# Designing a minibinder against a bacterial UPF0235 protein

The target is C4532_01160, a bacterial protein of the UPF0235 family. The binder is a helical minibinder of 88 residues.

Target sequence: MAYLQGTEQGTVVNVRVQPRSSVNGVAGVADDCLKVRVNAPPIEGAANEACRELLAKAFGIGKARVEILSGSKSRTKRILLKNLDEGTASDRIARLLQEYRPKR

Starting binder sequence: SEFAESLRLMEQRKRALQRILDFLDRNAPDAEKRREAMRAAEEVRRRLESDPRFQSEELRRQRAQLYSILRSISEVVREGEAAEAAAQ

Structure prediction before any mutation:
């Protein structure tokens, strides 16, 4: 998966955030990024926390294991899923992506 | 060989810690299960630190991986404790 990369510390996810959405959710894959919608005000702390909670739920891990590596003030973020191997991460998100109706 | 055996044992420890972390992810709201996970993790830490075979420079990367998982276990436990305290 181009949006997932395994490392010794876990799996890095390239994420594109659509803030100020009516719902939180995984919104598909585009441009080598996992697209996510967050319902949070457009301030750094709120959107970042909503993103961490969404990814924790989507990948089935505790929120403490989700760390924003870069892009805290950007819609495009690199996020580490600590100690989650790429194969497991891929399996867990693939089911969610099959339920999402992909556009484009 | 001794090095190959040490690698195998460290991989076994890594898988054990990963199972503990997975258990904790599913059970972190339960204080008794958080304590159970922490006790199991500390036993693995003790065995890692007490065996001279695992202290060599050649195994530095493998040790770092184990400590990274131990750190994640502690962080999830602390998150669960904080959530419990806030609910009171």

The site on the target includes the loop residues Gly60, Ile61 and Gly62 and the helical residues that follow them, Lys63, Ala64 and Arg65. It extends to Lys82 on a strand, Glu8 and Asn83 in loops, and Arg92 in another helix. The binder faces this surface with its first and third helices.

Every structure and effect described here comes from a model's assessment of a predicted interface, and none has been measured. Each variant is built on the incumbent, the best design so far, and is compared with it. All replacements are in the binder.

Variant 1. Ile69Leu, in the third helix, makes the design less likely to bind, by the model. Isoleucine packs against the target's Asn83, and so does leucine, so the contacts alone do not explain the drop. The two side chains are the same size but branch at different carbons, which suggests that shape matters here. The starting design remains the incumbent.

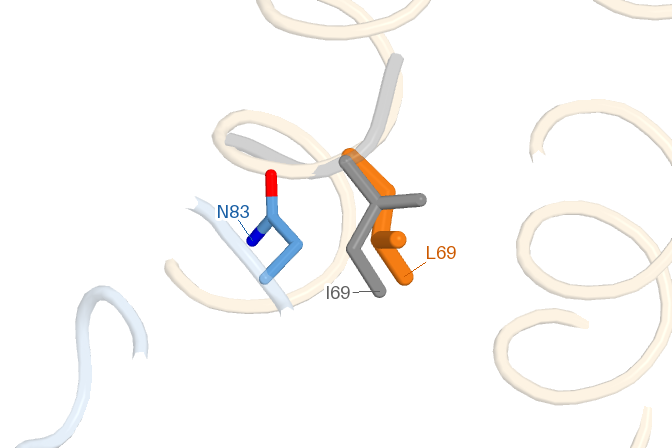
Ile69Leu beside the target's Asn83, with the old side chain in gray, the new one in orange and target residues in blue. In every panel, a dashed line is a polar contact in that particular model; the text counts only contacts that most of the models share.

Variant 2. With Asp25Asn, in the first helix, the model finds binding far less likely. The aspartate packs against the target's Ile61 and Arg65, hydrogen-bonds to the backbone of Gly62 and forms a salt bridge with Arg65. With asparagine, the model cannot place the binder with confidence. Asparagine keeps nearly the same shape but has no charge, so the negative charge beside Arg65 is probably what is missed. Asp25 stays.

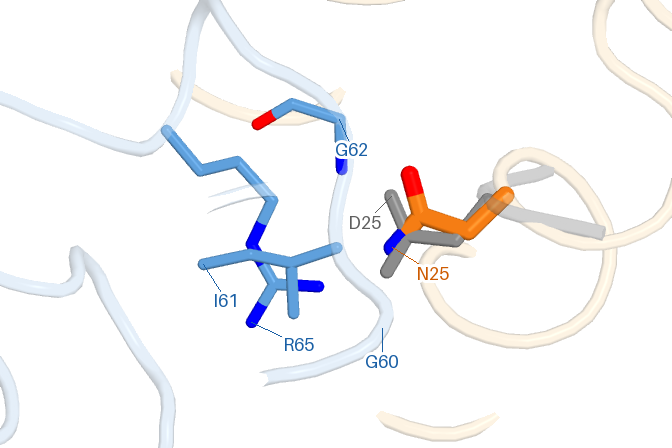
Asp25Asn, overlaid on the earlier design's pose, near the target's Gly60, Ile61, Gly62 and Arg65.

Variant 3. Asp25Glu/Glu79Phe is much less likely to bind in the prediction. No reliable pose emerges, so only the old contacts can be read. Glutamate keeps the charge at position 25 but holds it one carbon farther out. In the third helix, Glu79 packs against the target's Lys63 and Ala64 and hydrogen-bonds to their backbone, something a phenyl ring cannot do. Either replacement could be responsible, and neither is kept.

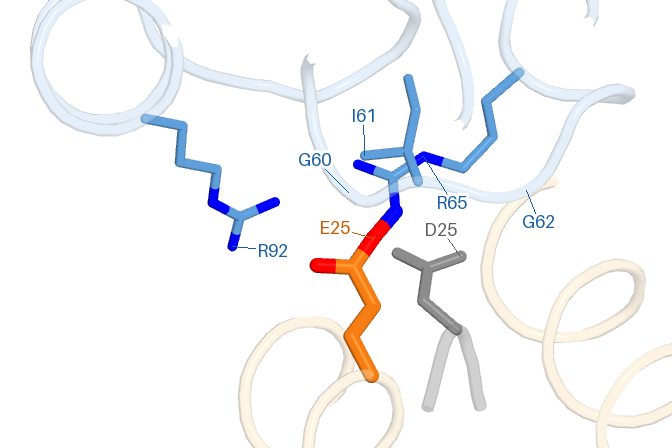
Asp25Glu with the target's Gly60, Ile61, Gly62, Arg65 and Arg92.

Variant 4. Gln18Leu, in the first helix, yields a design that is more likely to bind, by the model. Glutamine has no consistent contact with the target, and leucine only grazes Asn83. So light a touch is a thin explanation, and leucine may also help by favoring the helix or by improving the binder's own packing. This variant becomes the incumbent.

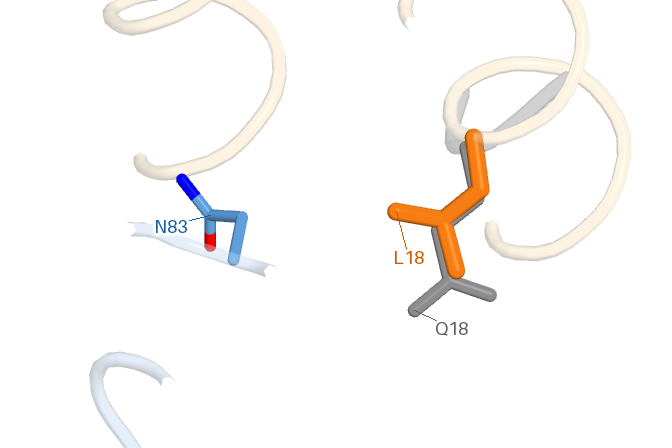
Gln18Leu next to the target's Asn83.

Variant 5. Leu21Ala sharply lowers the predicted likelihood of binding. Leucine, in the first helix, lies against the target's Arg65, and with alanine the model settles on no trustworthy arrangement of the complex. Arginine has a hydrocarbon stem as well as a charged tip, and a large nonpolar neighbor can cover that stem. Alanine is presumably too short to do so. The incumbent keeps Leu21.

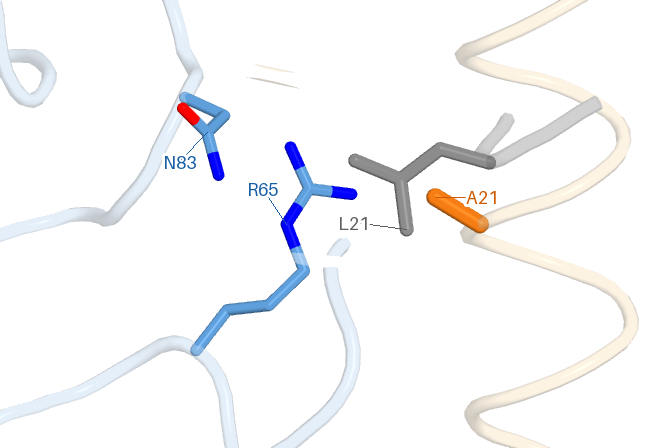
Leu21Ala with the target's Arg65 and Asn83.

Variant 6. The model rates Ile20Thr, also in the first helix, far less likely to bind. Neither side chain makes a lasting contact with the target, so the interface offers no direct explanation. Threonine is smaller and more polar, and it may weaken the internal packing that positions the neighboring Leu21. The replacement is dropped.

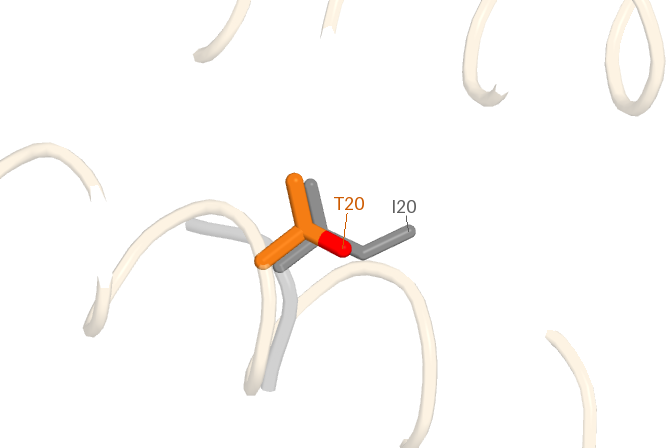
Ile20Thr, with no target residue near enough to be drawn.

Variant 7. Glu11Arg/Ile69Val is more likely to bind than the incumbent, according to the model. Position 11, in the first helix, reverses its charge but has no steady contact with the target before or after. At position 69, the packing of isoleucine against the target's Asn83 gives way to a faint touch from valine. Unlike the leucine of variant 1, valine keeps isoleucine's branch close to the backbone, which may suit this spot. The contacts do not account for the gain, however, and neither replacement is tested alone. Both pass into the new incumbent.

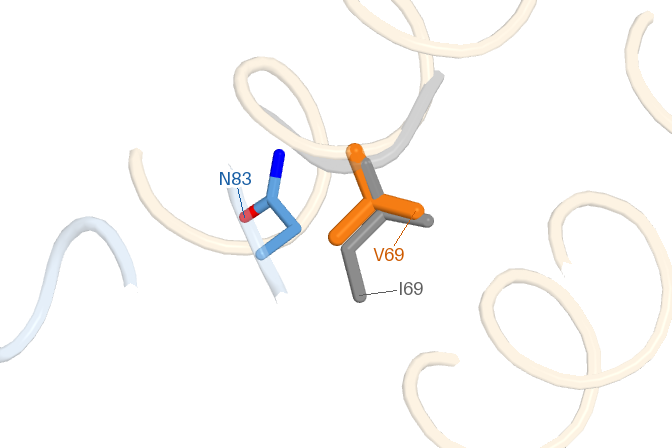
Ile69Val beside the target's Asn83.

Variant 8. Val77Ala, in the third helix, raises the modelled likelihood of binding. Neither valine nor alanine engages the target, so the effect is presumably indirect. Alanine is more at home in a helix than valine, and it could steady the stretch that carries the binder's Glu75, Val76 and Glu79. This design takes over as the incumbent. In its predicted complex, Val69 packs against the target's Asn83, and the binder's Asp22 forms a salt bridge with the target's Arg92.

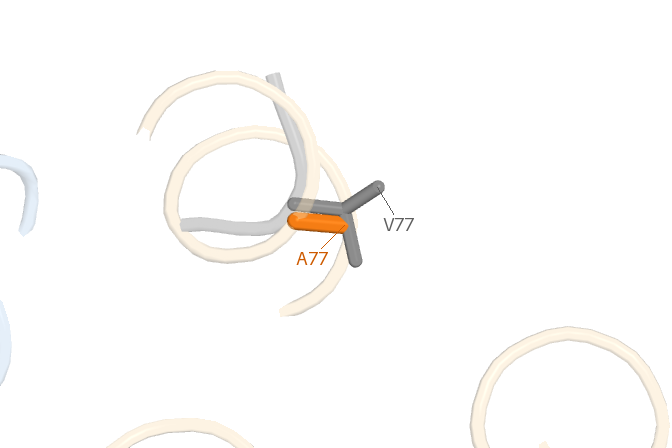
Val77Ala, which has no target residue close enough to show.

Variant 9. Glu79Tyr leaves the design much less likely to bind, by the model. Tyrosine still packs against the target's Lys63, but it loses the packing on Ala64 and the hydrogen bonds to the backbone of both residues. Elsewhere, the binder's Asp22 loses its salt bridge to Arg92. Lys63 and Ala64 begin a helix, where backbone NH groups typically lack partners and welcome a carboxylate. Glutamate probably caps this helix end in a way that the bulky phenol cannot, and it is retained.

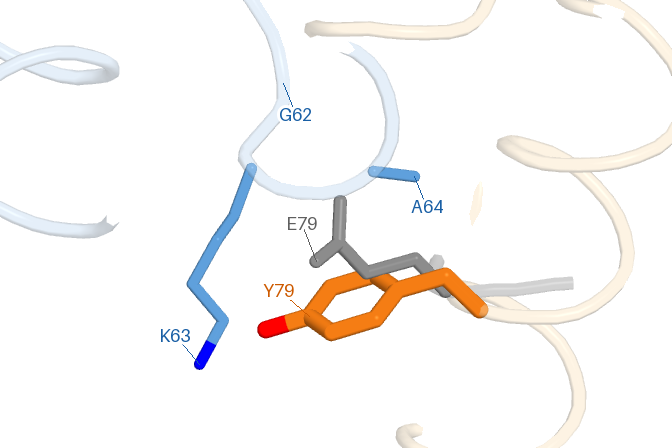
Glu79Tyr against the target's Gly62, Lys63 and Ala64.

Variant 10. For Ser68Thr, in the third helix, predicted binding becomes far less likely. Serine hydrogen-bonds to the target's Asn83 through both its backbone and its side chain. Threonine only brushes Asn83, and the neighboring Val69 loses its packing there too. Since the hydroxyl group is still present, the added methyl probably crowds a close fit or turns the hydroxyl away. The incumbent is unchanged.

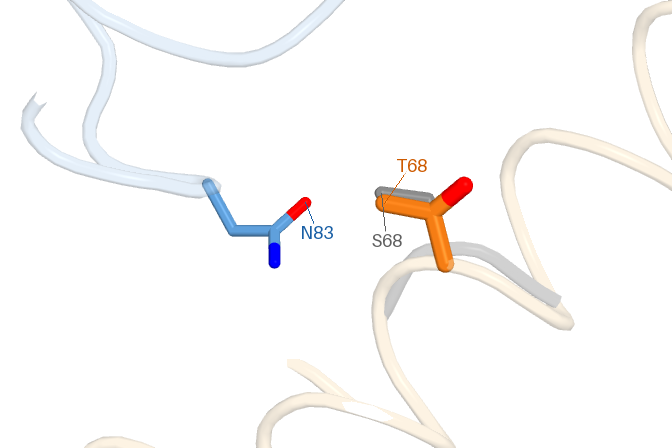
Ser68Thr next to the target's Asn83.

Variant 11. Glu79Met is far less likely to bind, as the model sees it. Methionine packs against the target's Ala64 but gives up the contact with Lys63 and the backbone hydrogen bonds, while the binder's Val69 no longer packs on Asn83. Methionine is flexible and close to glutamate in length, so the bulk of a ring is unlikely to be the whole story in variant 9. Both results point to a need for the carboxylate, and Glu79 stays.

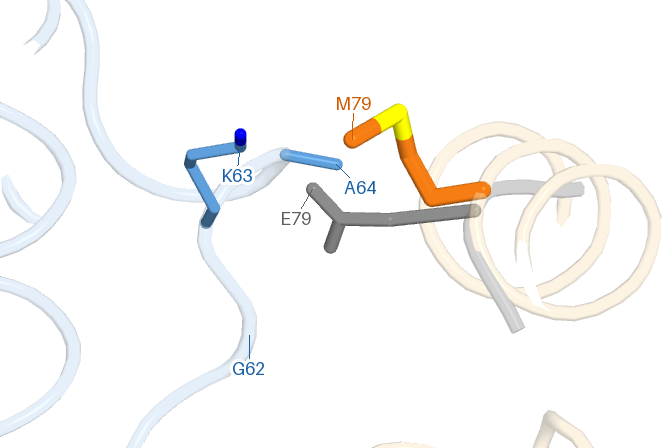
Glu79Met with the target's Gly62, Lys63 and Ala64.

Variant 12. Gln65Met, in the binder's third helix, is about as likely to bind as the incumbent, by the model. Both side chains make only glancing contact with the target's Glu8. Trading a polar group for a nonpolar one seems to matter little at this edge of the interface, and the replacement is not adopted.

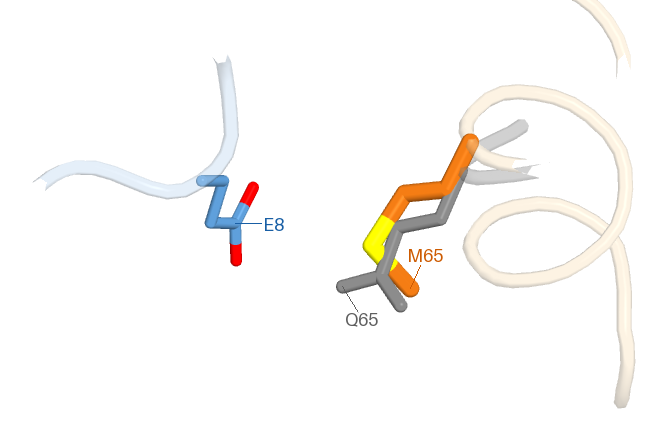
Gln65Met near the target's Glu8.

Variant 13. Ser56Thr/Glu75Asp leaves the predicted likelihood of binding essentially unchanged. Position 56 sits in a binder loop, without regular target contact in either form. In the third helix, aspartate maintains the salt bridge that Glu75 makes with the target's Lys82, perhaps because the flexible lysine can reach a shorter partner. Neither replacement is carried forward.

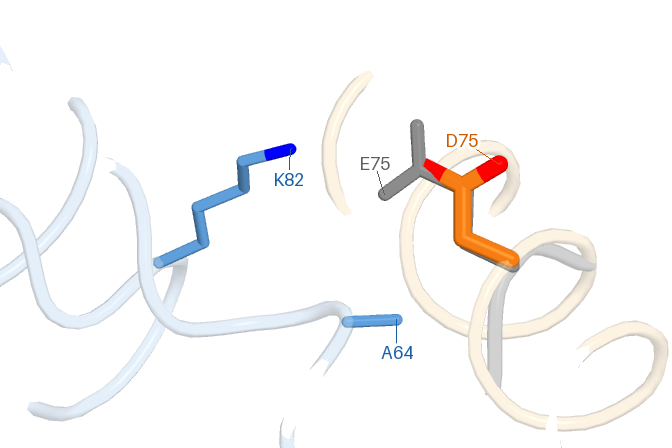
Glu75Asp with the target's Ala64 and Lys82.

Variant 14. Glu75Asp on its own is again about level with the incumbent in the model. This time the salt bridge is absent, and aspartate only skims the target's Ala64 and Lys82. The outcome is similar with or without the bridge, which suggests that this pairing contributes little. The incumbent keeps Glu75.

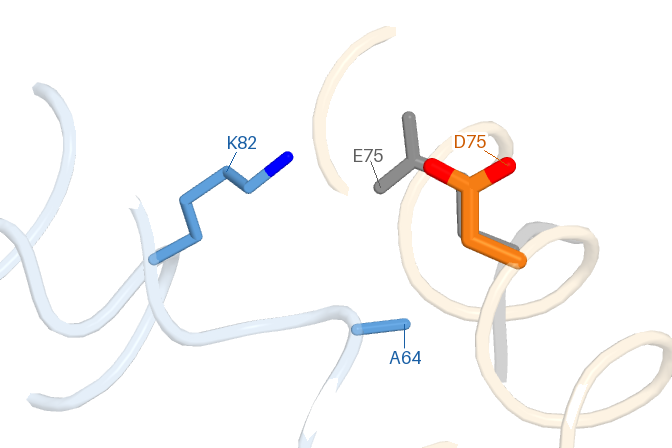
Glu75Asp as a single replacement, beside the target's Ala64 and Lys82.

Variant 15. Val76Asp, in the third helix, makes binding much less likely, by the model. Valine packs against the target's Arg65, whereas aspartate forms a salt bridge with it and hydrogen-bonds to the backbone of Gly62. The rest of the interface shifts. The binder's Asp25 loses its packing on Ile61 and its hydrogen bond to Gly62, and gains a salt bridge to Arg92. The binder's Gln65 gains a hydrogen bond to Glu8 and Ser72 comes to rest against Arg65, while Glu75 loses its bridge to Lys82. The new carboxylate appears to compete with Asp25 for the same pocket while removing nonpolar cover from Arg65, so attractive new contacts need not make a better design. Val76 is kept.

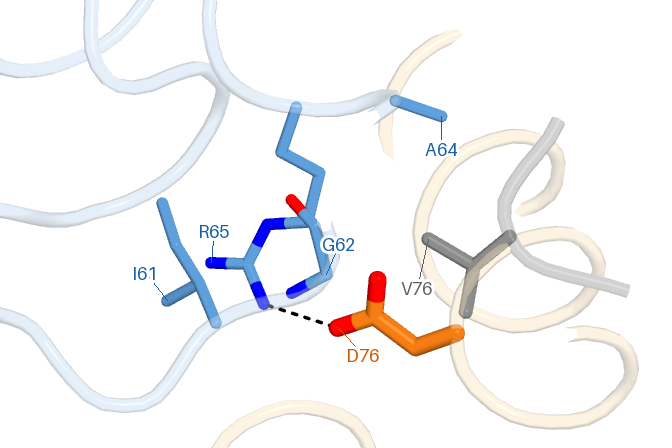
Val76Asp among the target's Ile61, Gly62, Ala64 and Arg65.

Variant 16. Asp25Tyr/Val76Ile comes out far less likely to bind in the prediction. In the incumbent, Asp25 engages the target's Ile61, Gly62 and Arg65, and Val76 packs on Arg65. The variant has no dependable pose. Loss of the charge at position 25 is a plausible cause, given variant 2, but the larger isoleucine may also contribute, and the two effects cannot be separated. Both replacements are discarded.

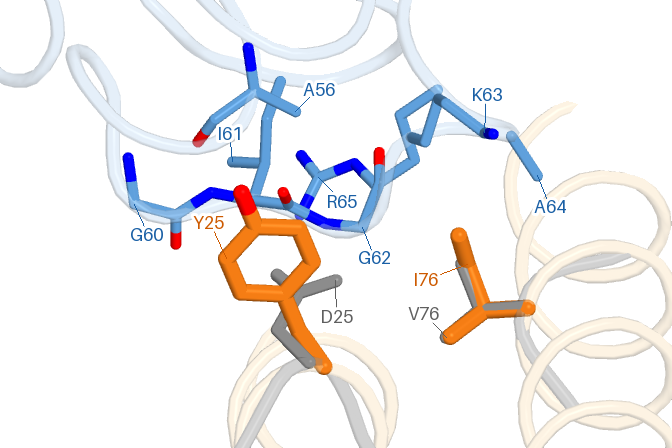
Asp25Tyr/Val76Ile, overlaid on the earlier design's pose, with the target's Ala56 and the stretch from Gly60 to Arg65.

The best design overall is variant 8, which carries Glu11Arg/Gln18Leu/Ile69Val/Val77Ala. By the model, it is far more likely to bind than the starting design, and its interface is predicted with confidence.

Final binder sequence: SEFAESLRLMRQRKRALLRILDFLDRNAPDAEKRREAMRAAEEVRRRLESDPRFQSEELRRQRAQLYSVLRSISEVAREGEAAEAAAQ

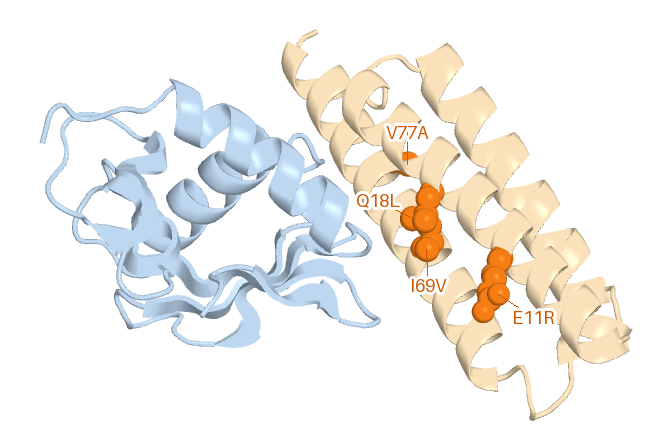
The whole final complex, with the target in pale blue, the binder in pale orange and the side chains that differ from the start as orange spheres.

Against this target, the predictions favor a carboxylate at each of two binder positions. Asp25 meets the target's Gly62 backbone and Arg65, and Glu79 meets the backbone of Lys63 and Ala64. They also favor nonpolar side chains against Arg65, supplied by Leu21 and Val76. At the target's Asn83, the preferred arrangement is a small hydroxyl at Ser68 with valine or isoleucine at position 69. The binder's Ser72 also hydrogen-bonds to Asn83, and Asp22 pairs with Arg92, though neither is varied here.

Binder positions 65 and 75 tolerate the replacements tried. The predicted gains come from the margins of the interface or beyond it, with Leu18, Ala77 and the combination of Arg11 and Val69. The predictions argue against neutralizing Asp25 or Glu79, shrinking Leu21, enlarging Ser68, placing leucine at 69 or adding an acid at 76. They also favor keeping Ile20 over a smaller, polar threonine, even though it makes no steady contact with the target.